Tuning a helical minibinder against a Crp/Fnr family regulator

The chemical problem at this site is that greasy and charged side chains sit close together, across several helices and a neighbouring patch of strands. A binder has to cover the nonpolar surface without stranding the polar groups. The target is a Crp/Fnr family transcriptional regulator from Acidobacteriaceae, possibly just one domain of it.

Target sequence: MKNPAQTAFDPEAYLATAGVGRKIVRFMEGHVLFSQGSRCDSIFYLQQGRAKLTVVSAAGKEATITIFTAGDFIGDACIAAVAGPHPATATAVTACIALEVEREEMIRVLHEQSAFSDLFIAALLIRSMRTQADLMRAGGVLVIPGLGFPGS

Starting binder, 91 residues: MIEVDEDEKFRLEILIERLQQYIRLAYEIVKRVPVPNPGSRELLEELGELLDQVAEIFRLFDDGDFERVYELLDELIDGLAYLAEFRRRRR

The predicted pose of the binder on its target:
């Protein structure tokens, strides 16, 4: 008889379900998930819909820097060792369904489950490359190639 | 020395800041994970080198040496692509 405690952690199942320290939330189109400068308590994993990330400089210049789709993490700055205010505003572009993970639970699962931390680190690296491609390719206009899963 | 207009400086600063944030976060995660992983020490070293590169890019940006900023950004992106591809293959 196999020991049930030997069952491997499944990051995709974790991200699909509510649990202690995480809950499924719904946002209407246009809802602000969090504002630049606000306190950082949770990270969101987008299950359905689209959202955008915008930043406003001290001089008042505004840019949309990221478009999120299903499978993206939103608000990842919250899990830094010294959590500061959100550096950008996240807004629902369509109706969204997301898993809201409390900062402490996110830190716990990243610390305890290497399969999850591997998945998350890969997501960060991929997003960094997509951000570079958008900024360099457009010459100052953000083009999000990942959103270019045309009609998928 | 190349000239960069204000819109390009703004976008470049955002790019450098976002890259630093992603790399720093990855570094902190790897550093905090206690589970022994043969590749974790190596990954931590690689991410640390990328953070050093970003710090140099910021210094060059502050100095207005944008030609060097673009050169080092290309090198940084190559390093990120290598790490992202290497981790994807672990499946």
């Amino acid at each position: 008889m196999k020991n049930p405690a030997q069952t491997a952690f499944d990051p995709e199942a974790y991200l699909a379900t509510a649990g202690v320290g995480r809950k499924i939330v719904r946002f209407m189109e246009g809802h602000v998930l969090f504002s630049q400068g606000s306190r950082c308590d949770s990270i969101f994993y987008l299950q359905q819909g689209r959202a955008k990330l915008t930043v406003v400089s001290a001089a008042g210049k505004e840019a949309t820097i990221t478009i999120f789709t299903a499978g993206d993490f939103i608000g990842d700055a919250c899990i830094a060792a010294v959590a500061g205010p959100h550096p950008a505003t996240a807004t629902a572009v369509t109706a969204c369904i997301a898993l809201e993970v409390e900062r402490e639970e996110m830190i716990r699962v990243l610390h305890e489950q290497s399969a999850f931390s591997d998945l998350f680190i890969a997501a960060l690296l991929i997003r960094s490359m997509r951000t570079q491609a958008d900024l360099m390719r457009a010459g100052g206009v953000l083009v999000i190639p990942g959103l270019g899963f045309p009609g998928s | 020395m190349i000239e960069v207009d204000e819109d390009e400086k703004f976008r470049l600063e955002i790019l450098i800041e976002r890259l630093q944030q992603y790399i720093r976060l990855a570094y902190e995660i790897v550093k905090r994970v206690p589970v022994p992983n043969p590749g974790s020490r190596e990954l931590l070293e690689e991410l640390g080198e990328l953070l050093d590169q970003v710090a140099e890019i910021f210094r060059l940006f502050d100095d207005g040496d944008f030609e060097r900023v673009y050169e080092l950004l290309d090198e940084l992106i190559d390093g990120l692509a290598y790490l992202a591809e290497f981790r994807r293959r672990r499946r």

All structures and effects here come from computation, with nothing measured by experiment. Every mutation is in the binder, and each variant is compared with its parent, the best design up to that point.

1. Under R18L/Y22R/L25K/A84V, predicted affinity goes down. In binder helix 1, L18 keeps only a glancing contact with target I65. R22 hydrogen-bonds to target T131 but brings a positive charge close to R127. K25 bonds to the target's I79 backbone but gives up leucine's contacts with D76 and F120. In helix 3, V84 reaches further onto the target than alanine does. Repulsion and lost nonpolar contact are plausible costs, though no mutation is isolated.

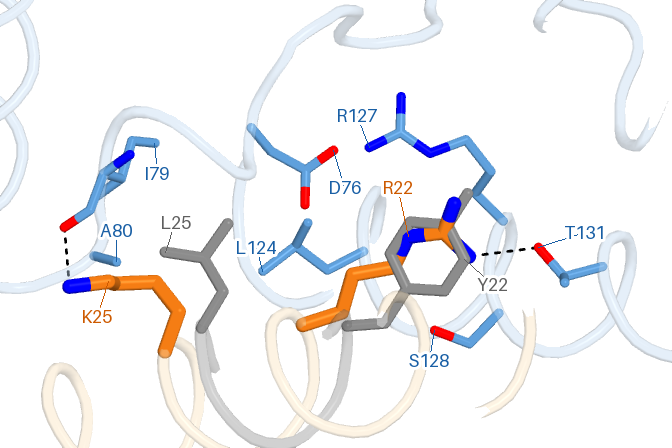
Y22R and L25K near target D76, I79, L124, R127 and T131, with old side chains gray, new ones orange and target residues blue. Only one of the repeated predictions is pictured each time, with dashes for its possible hydrogen bonds; the text follows the consensus of the predictions, so the two can differ.

2. Against the target, the V33Q variant is predicted to perform better than the parent. This loop valine only grazes target S117, whereas glutamine hydrogen-bonds to both S117 and D118. Binder N37 also gains a bond to D118. A longer, polar side chain seems to suit this polar spot, and V33Q is carried forward.

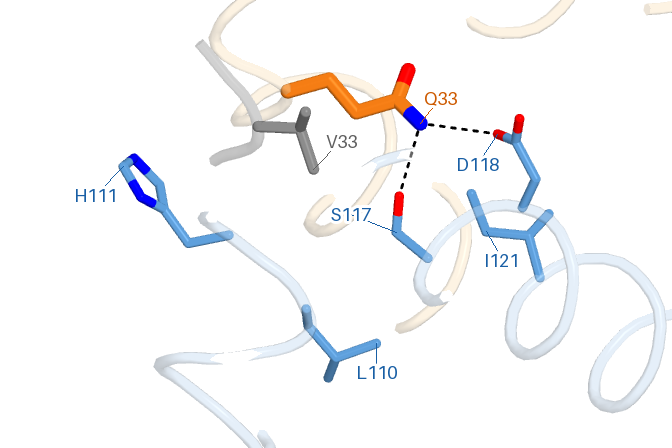
V33Q with target L110, H111, S117, D118 and I121.

3. The modelled interaction between the target and the R11Q/I29M variant suffers. In helix 1, Q11 trades arginine's faint contacts for one with target G140 and a hydrogen bond to the V141 backbone. M29 meets the same target residues as isoleucine: L110, F120 and I121. Binder I14 loses target V55, but the contacts offer no clear explanation.

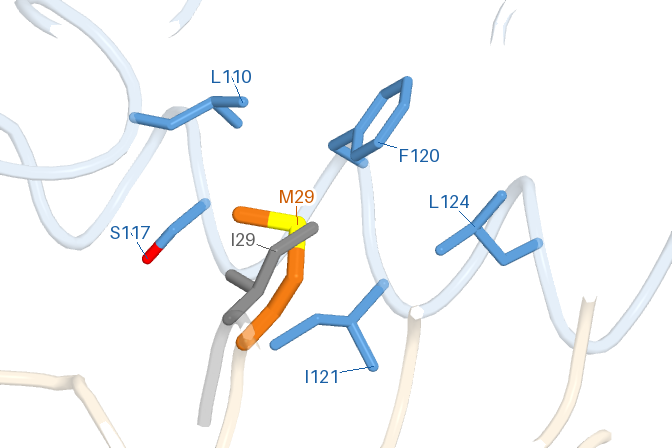
I29M with target L110, S117, F120, I121 and L124.

4. Under R91H, computed affinity holds steady. Neither side chain makes lasting contact with the target from the binder's last position, which probably explains the indifference. The parent stays.

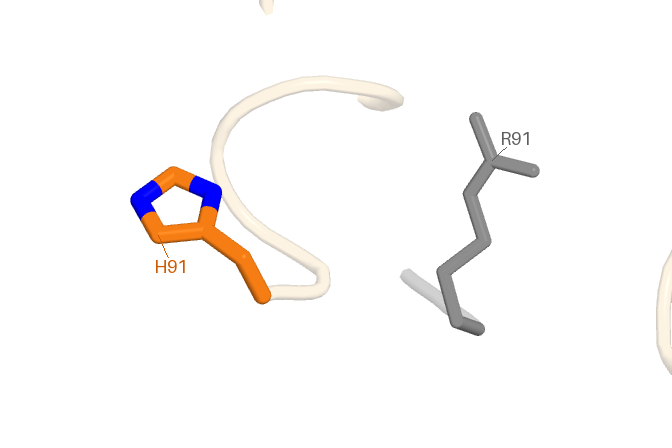
R91H, with the old binder laid onto the new pose and no target residue close enough to draw.

5. The V30L/D74N variant is predicted to outperform the parent. L30 in helix 1 rests on target I121, as valine does. In helix 3, aspartate has no stable partner, while neutral N74 touches target M136. Binder A26, Y70 and L73 also gain contacts, although N37 loses its bond to target D118. Removing a charge beside methionine may help, but the credit can't be divided. Both mutations are kept.

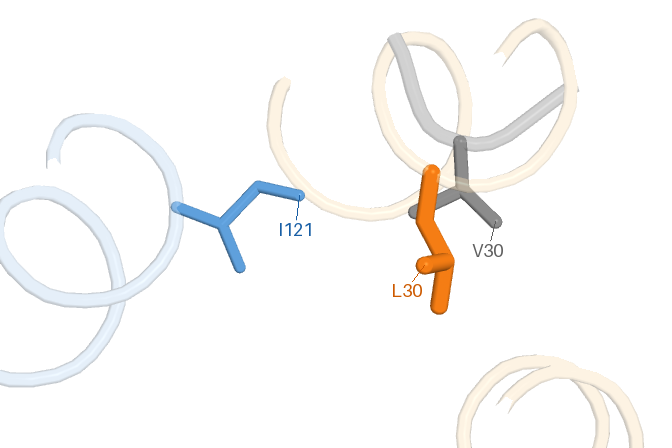
V30L beside target I121.

6. The predicted interaction with the L83V variant is essentially unaffected. Shortening this helix 3 side chain leaves it just brushing target L125. Helix 1 gains contacts around target Q132 and L135 while helix 3 loses some, so the changes may cancel. The mutation is not kept.

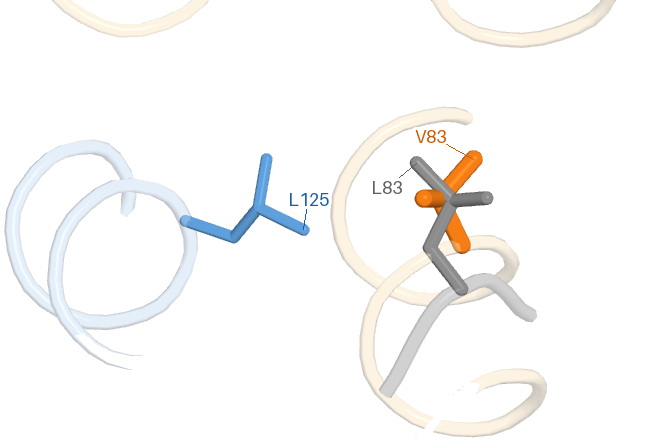
L83V beside target L125.

7. Under L73H, expected affinity drops. The parent's L73, in helix 3, touches target L135 and has a backbone hydrogen bond with Q132. Histidine contacts Q132, L135 and M136 but lacks that bond. A polar ring may be a poor match for leucine and methionine, even when it touches more of the target.

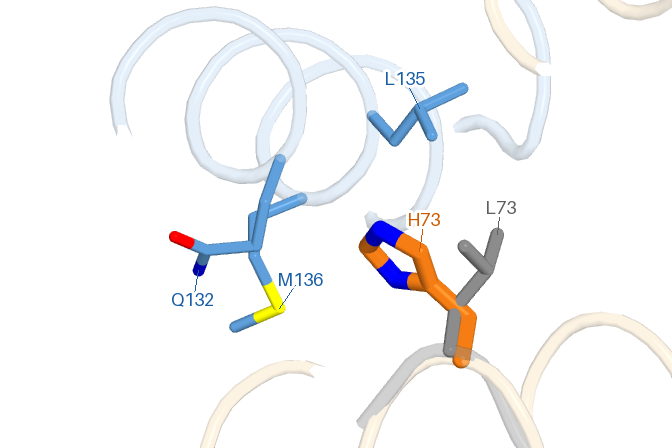
L73H with target Q132, L135 and M136.

8. Against the target, the R87I variant is predicted to do better than the parent. Late in helix 3, the parent's arginine leans on target A122, while isoleucine covers D118, I121 and A122. A compact hydrophobe plausibly fits this largely nonpolar stretch better. The pose also shifts, with helix 1 gaining contacts around target Q132, L135 and G139 as helix 3 loses them, so the benefit may not be purely local. This becomes the parent.

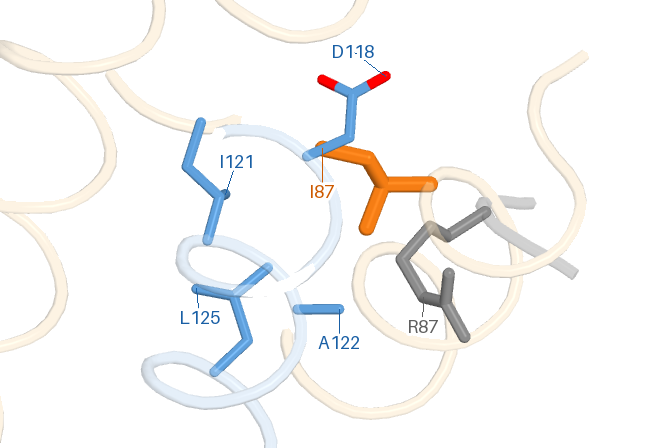
R87I with target D118, I121, A122 and L125.

9. The modelled interaction with the I29T variant suffers. From helix 1, isoleucine lies against the target's hydrophobic cluster of L110, F120 and I121. Threonine keeps I121 and picks up S117 but loses the other two. It is probably too small and polar for the spot.

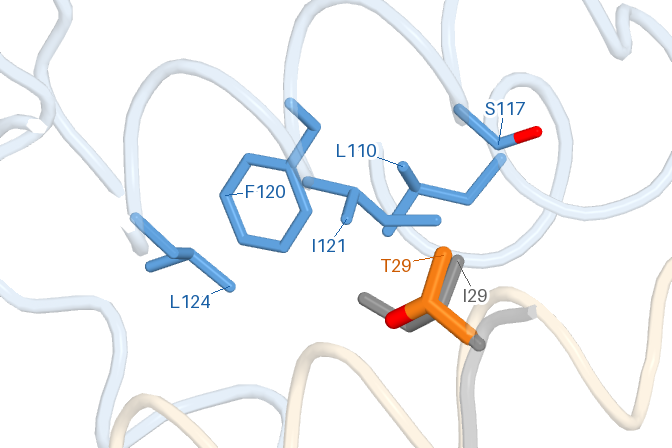
I29T with target L110, S117, F120, I121 and L124.

10. Under F10W/L73V/N74P/R90K, predicted affinity falls. W10 in helix 1 spreads over more of the target's strands, adding V55, K61 and E62 to S57 and A63. In helix 3, position 73 has no lasting contact either way, P74 loses asparagine's contact with target L147, and K90 loses the salt bridge to D118. Proline lacks the backbone NH that a helix uses, which makes it a suspect, but it is not tested alone.

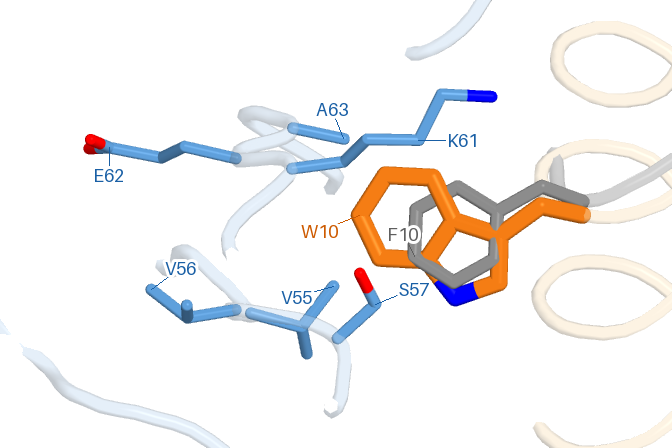
F10W with target V55, S57, K61, E62 and A63.

11. On its own, R90K is predicted to perform on par with the parent. The salt bridge from the end of helix 3 to target D118 again disappears, while binder R11 gains a hydrogen bond to the target's L135 backbone. The bridge looks dispensable here, which points to the other mutations in variant 10. The parent keeps R90.

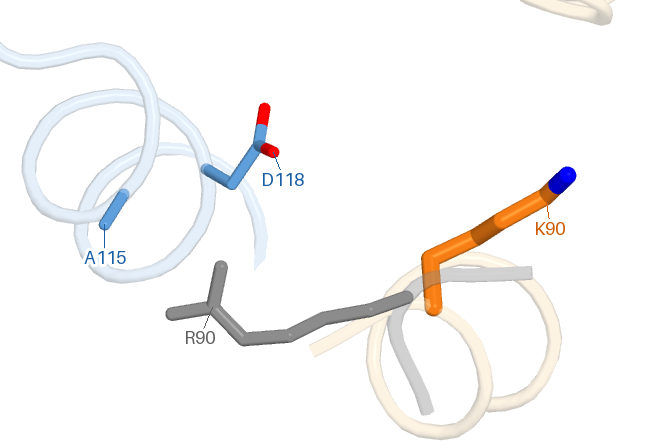
R90K with target A115 and D118.

12. The computed interaction with the L15S variant is about unchanged. In helix 1, leucine touches target T131, Q132 and L135, and serine retains only L135. Binder L12 moves onto L135 and L73 regains its backbone bond with target Q132, perhaps compensating. Position 15 apparently tolerates a small residue, but the parent stays.

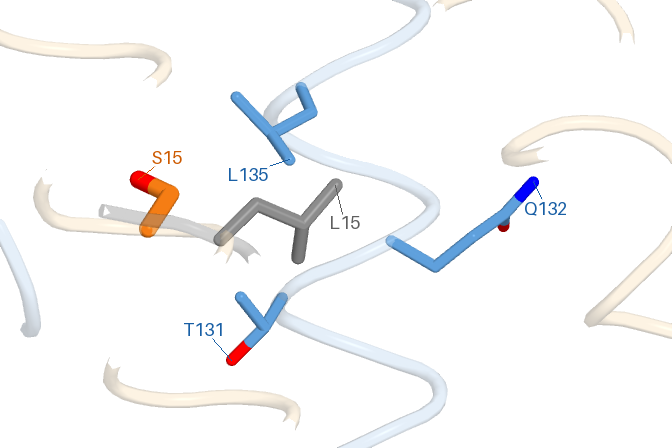
L15S with target T131, Q132 and L135.

13. Under I29T/E71Q, predicted affinity goes down. T29 again loses target L110 and F120, and position 71 in helix 3 has no lasting contact in either form. Since I29T alone is also unfavorable, it is the likely cause.

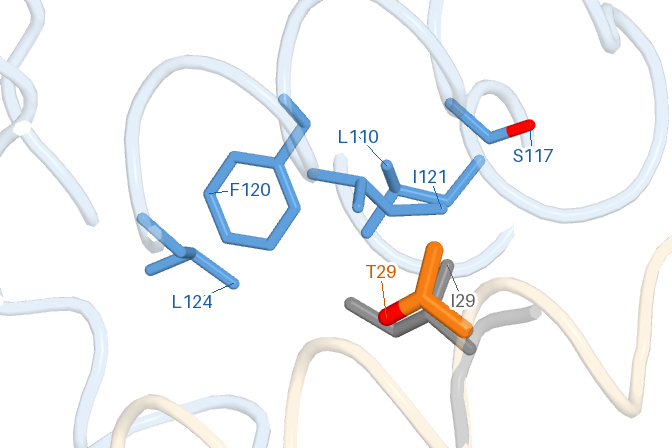
I29T with target L110, S117, F120, I121 and L124.

14. The D7Y/E8F/L47I/A84I variant is predicted to perform worse than the parent. Early in helix 1, Y7 forfeits aspartate's salt bridge with target K61 and only skims E62, while F8 adds V141 to an existing L142 contact. Position 47 in helix 2 stays marginal. I84 in helix 3 firms up contact with target L125, I126 and M129. The lost bridge may outweigh the added hydrophobic contact, though the four mutations can't be separated.

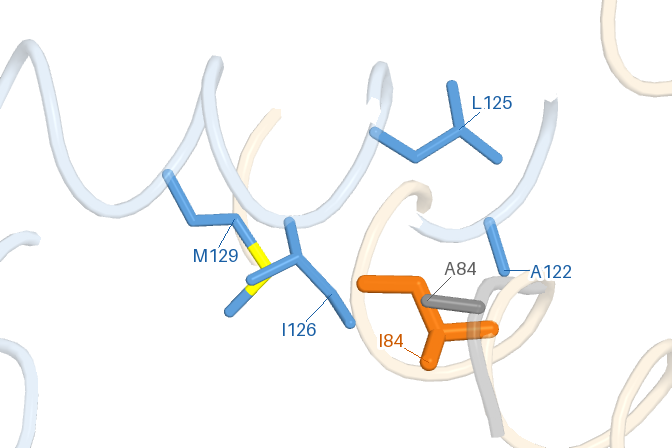
A84I with target A122, L125, I126 and M129.

15. The modelled interaction with the R90V variant suffers. Valine loses the salt bridge to target D118, but so does lysine, without a penalty, so the bridge alone doesn't explain it. Valine's weaker helix preference or the loss of positive charge might matter.

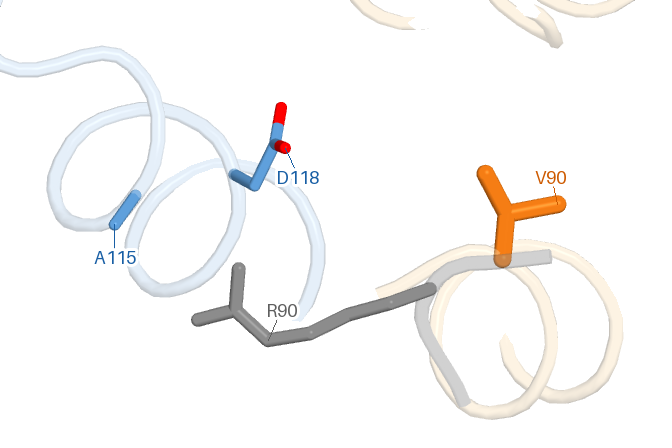
R90V with target A115 and D118.

16. Under L15A/R18F/Y22D/A84V, predicted affinity goes up. In helix 1, A15 gives up leucine's side-chain contacts and has a backbone hydrogen bond with target Q132. Where arginine touches only target I65, F18 covers L53, V55, I65 and P87, a nonpolar patch well suited to a ring. D22 forms a salt bridge with target R127 and a hydrogen bond with S128, despite lying near the like-charged D76. V84 in helix 3 settles against target L125 and I126. Variant 1 also has A84V, so the contrast suggests that the helix 1 choices matter, without singling one out. All four are kept.

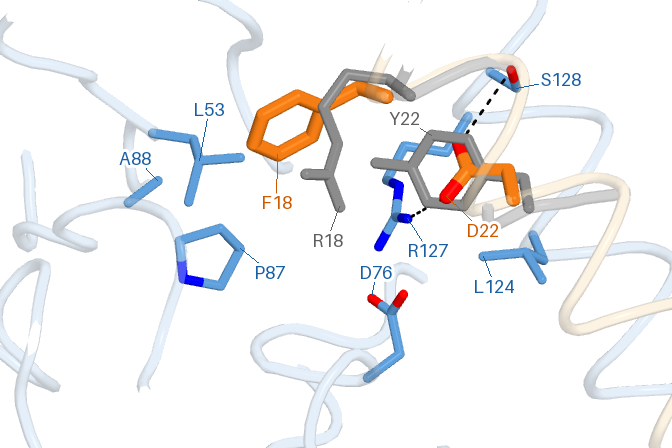
Y22D and R18F with target L53, D76, P87, L124, R127 and S128.

The best design overall is variant 16, which carries L15A/R18F/Y22D/V30L/Q33 in the first helix and its following loop (the last from V33Q), along with D74N/A84V/R87I in helix 3. It is predicted to bind far better than the starting design, and its modelled interface is confident.

Final sequence: MIEVDEDEKFRLEIAIEFLQQDIRLAYEILKRQPVPNPGSRELLEELGELLDQVAEIFRLFDDGDFERVYELLNELIDGLAYLVEFIRRRR

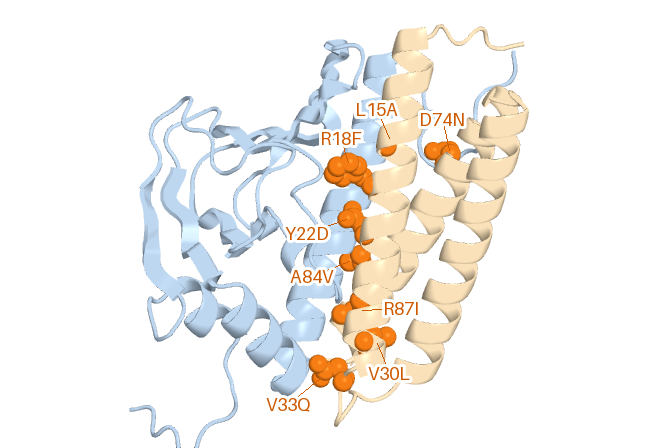
The final complex, with the target pale blue, the binder pale orange and side chains that differ from the start as orange spheres.

For this target, the predictions favor hydrophobic faces on binder helices 1 and 3, edged with matched polar groups. Binder F10, I14 and F18 cover the target's strands, L25 and I29 meet the surface around F120, and I77, L80, V84 and I87 follow the target helix from M136 back to D118. The polar partners are binder D7 for target K61, D22 for R127 and S128, and Q33 for the region around S117.

Single mutations give the firmest support to glutamine at 33, isoleucine at 87 and isoleucine over threonine at 29. Phenylalanine at 18, aspartate at 22, leucine at 30, asparagine at 74 and valine at 84 are favored only in combination. Positions 15, 83 and 91 tolerate the substitutions tried, as does 90 with lysine.

The predictions disfavor threonine at 29, histidine at 73 and valine at 90. More tentatively, they argue against a positive charge facing target R127, lysine at 25, proline at 74 and giving up the acid at 7.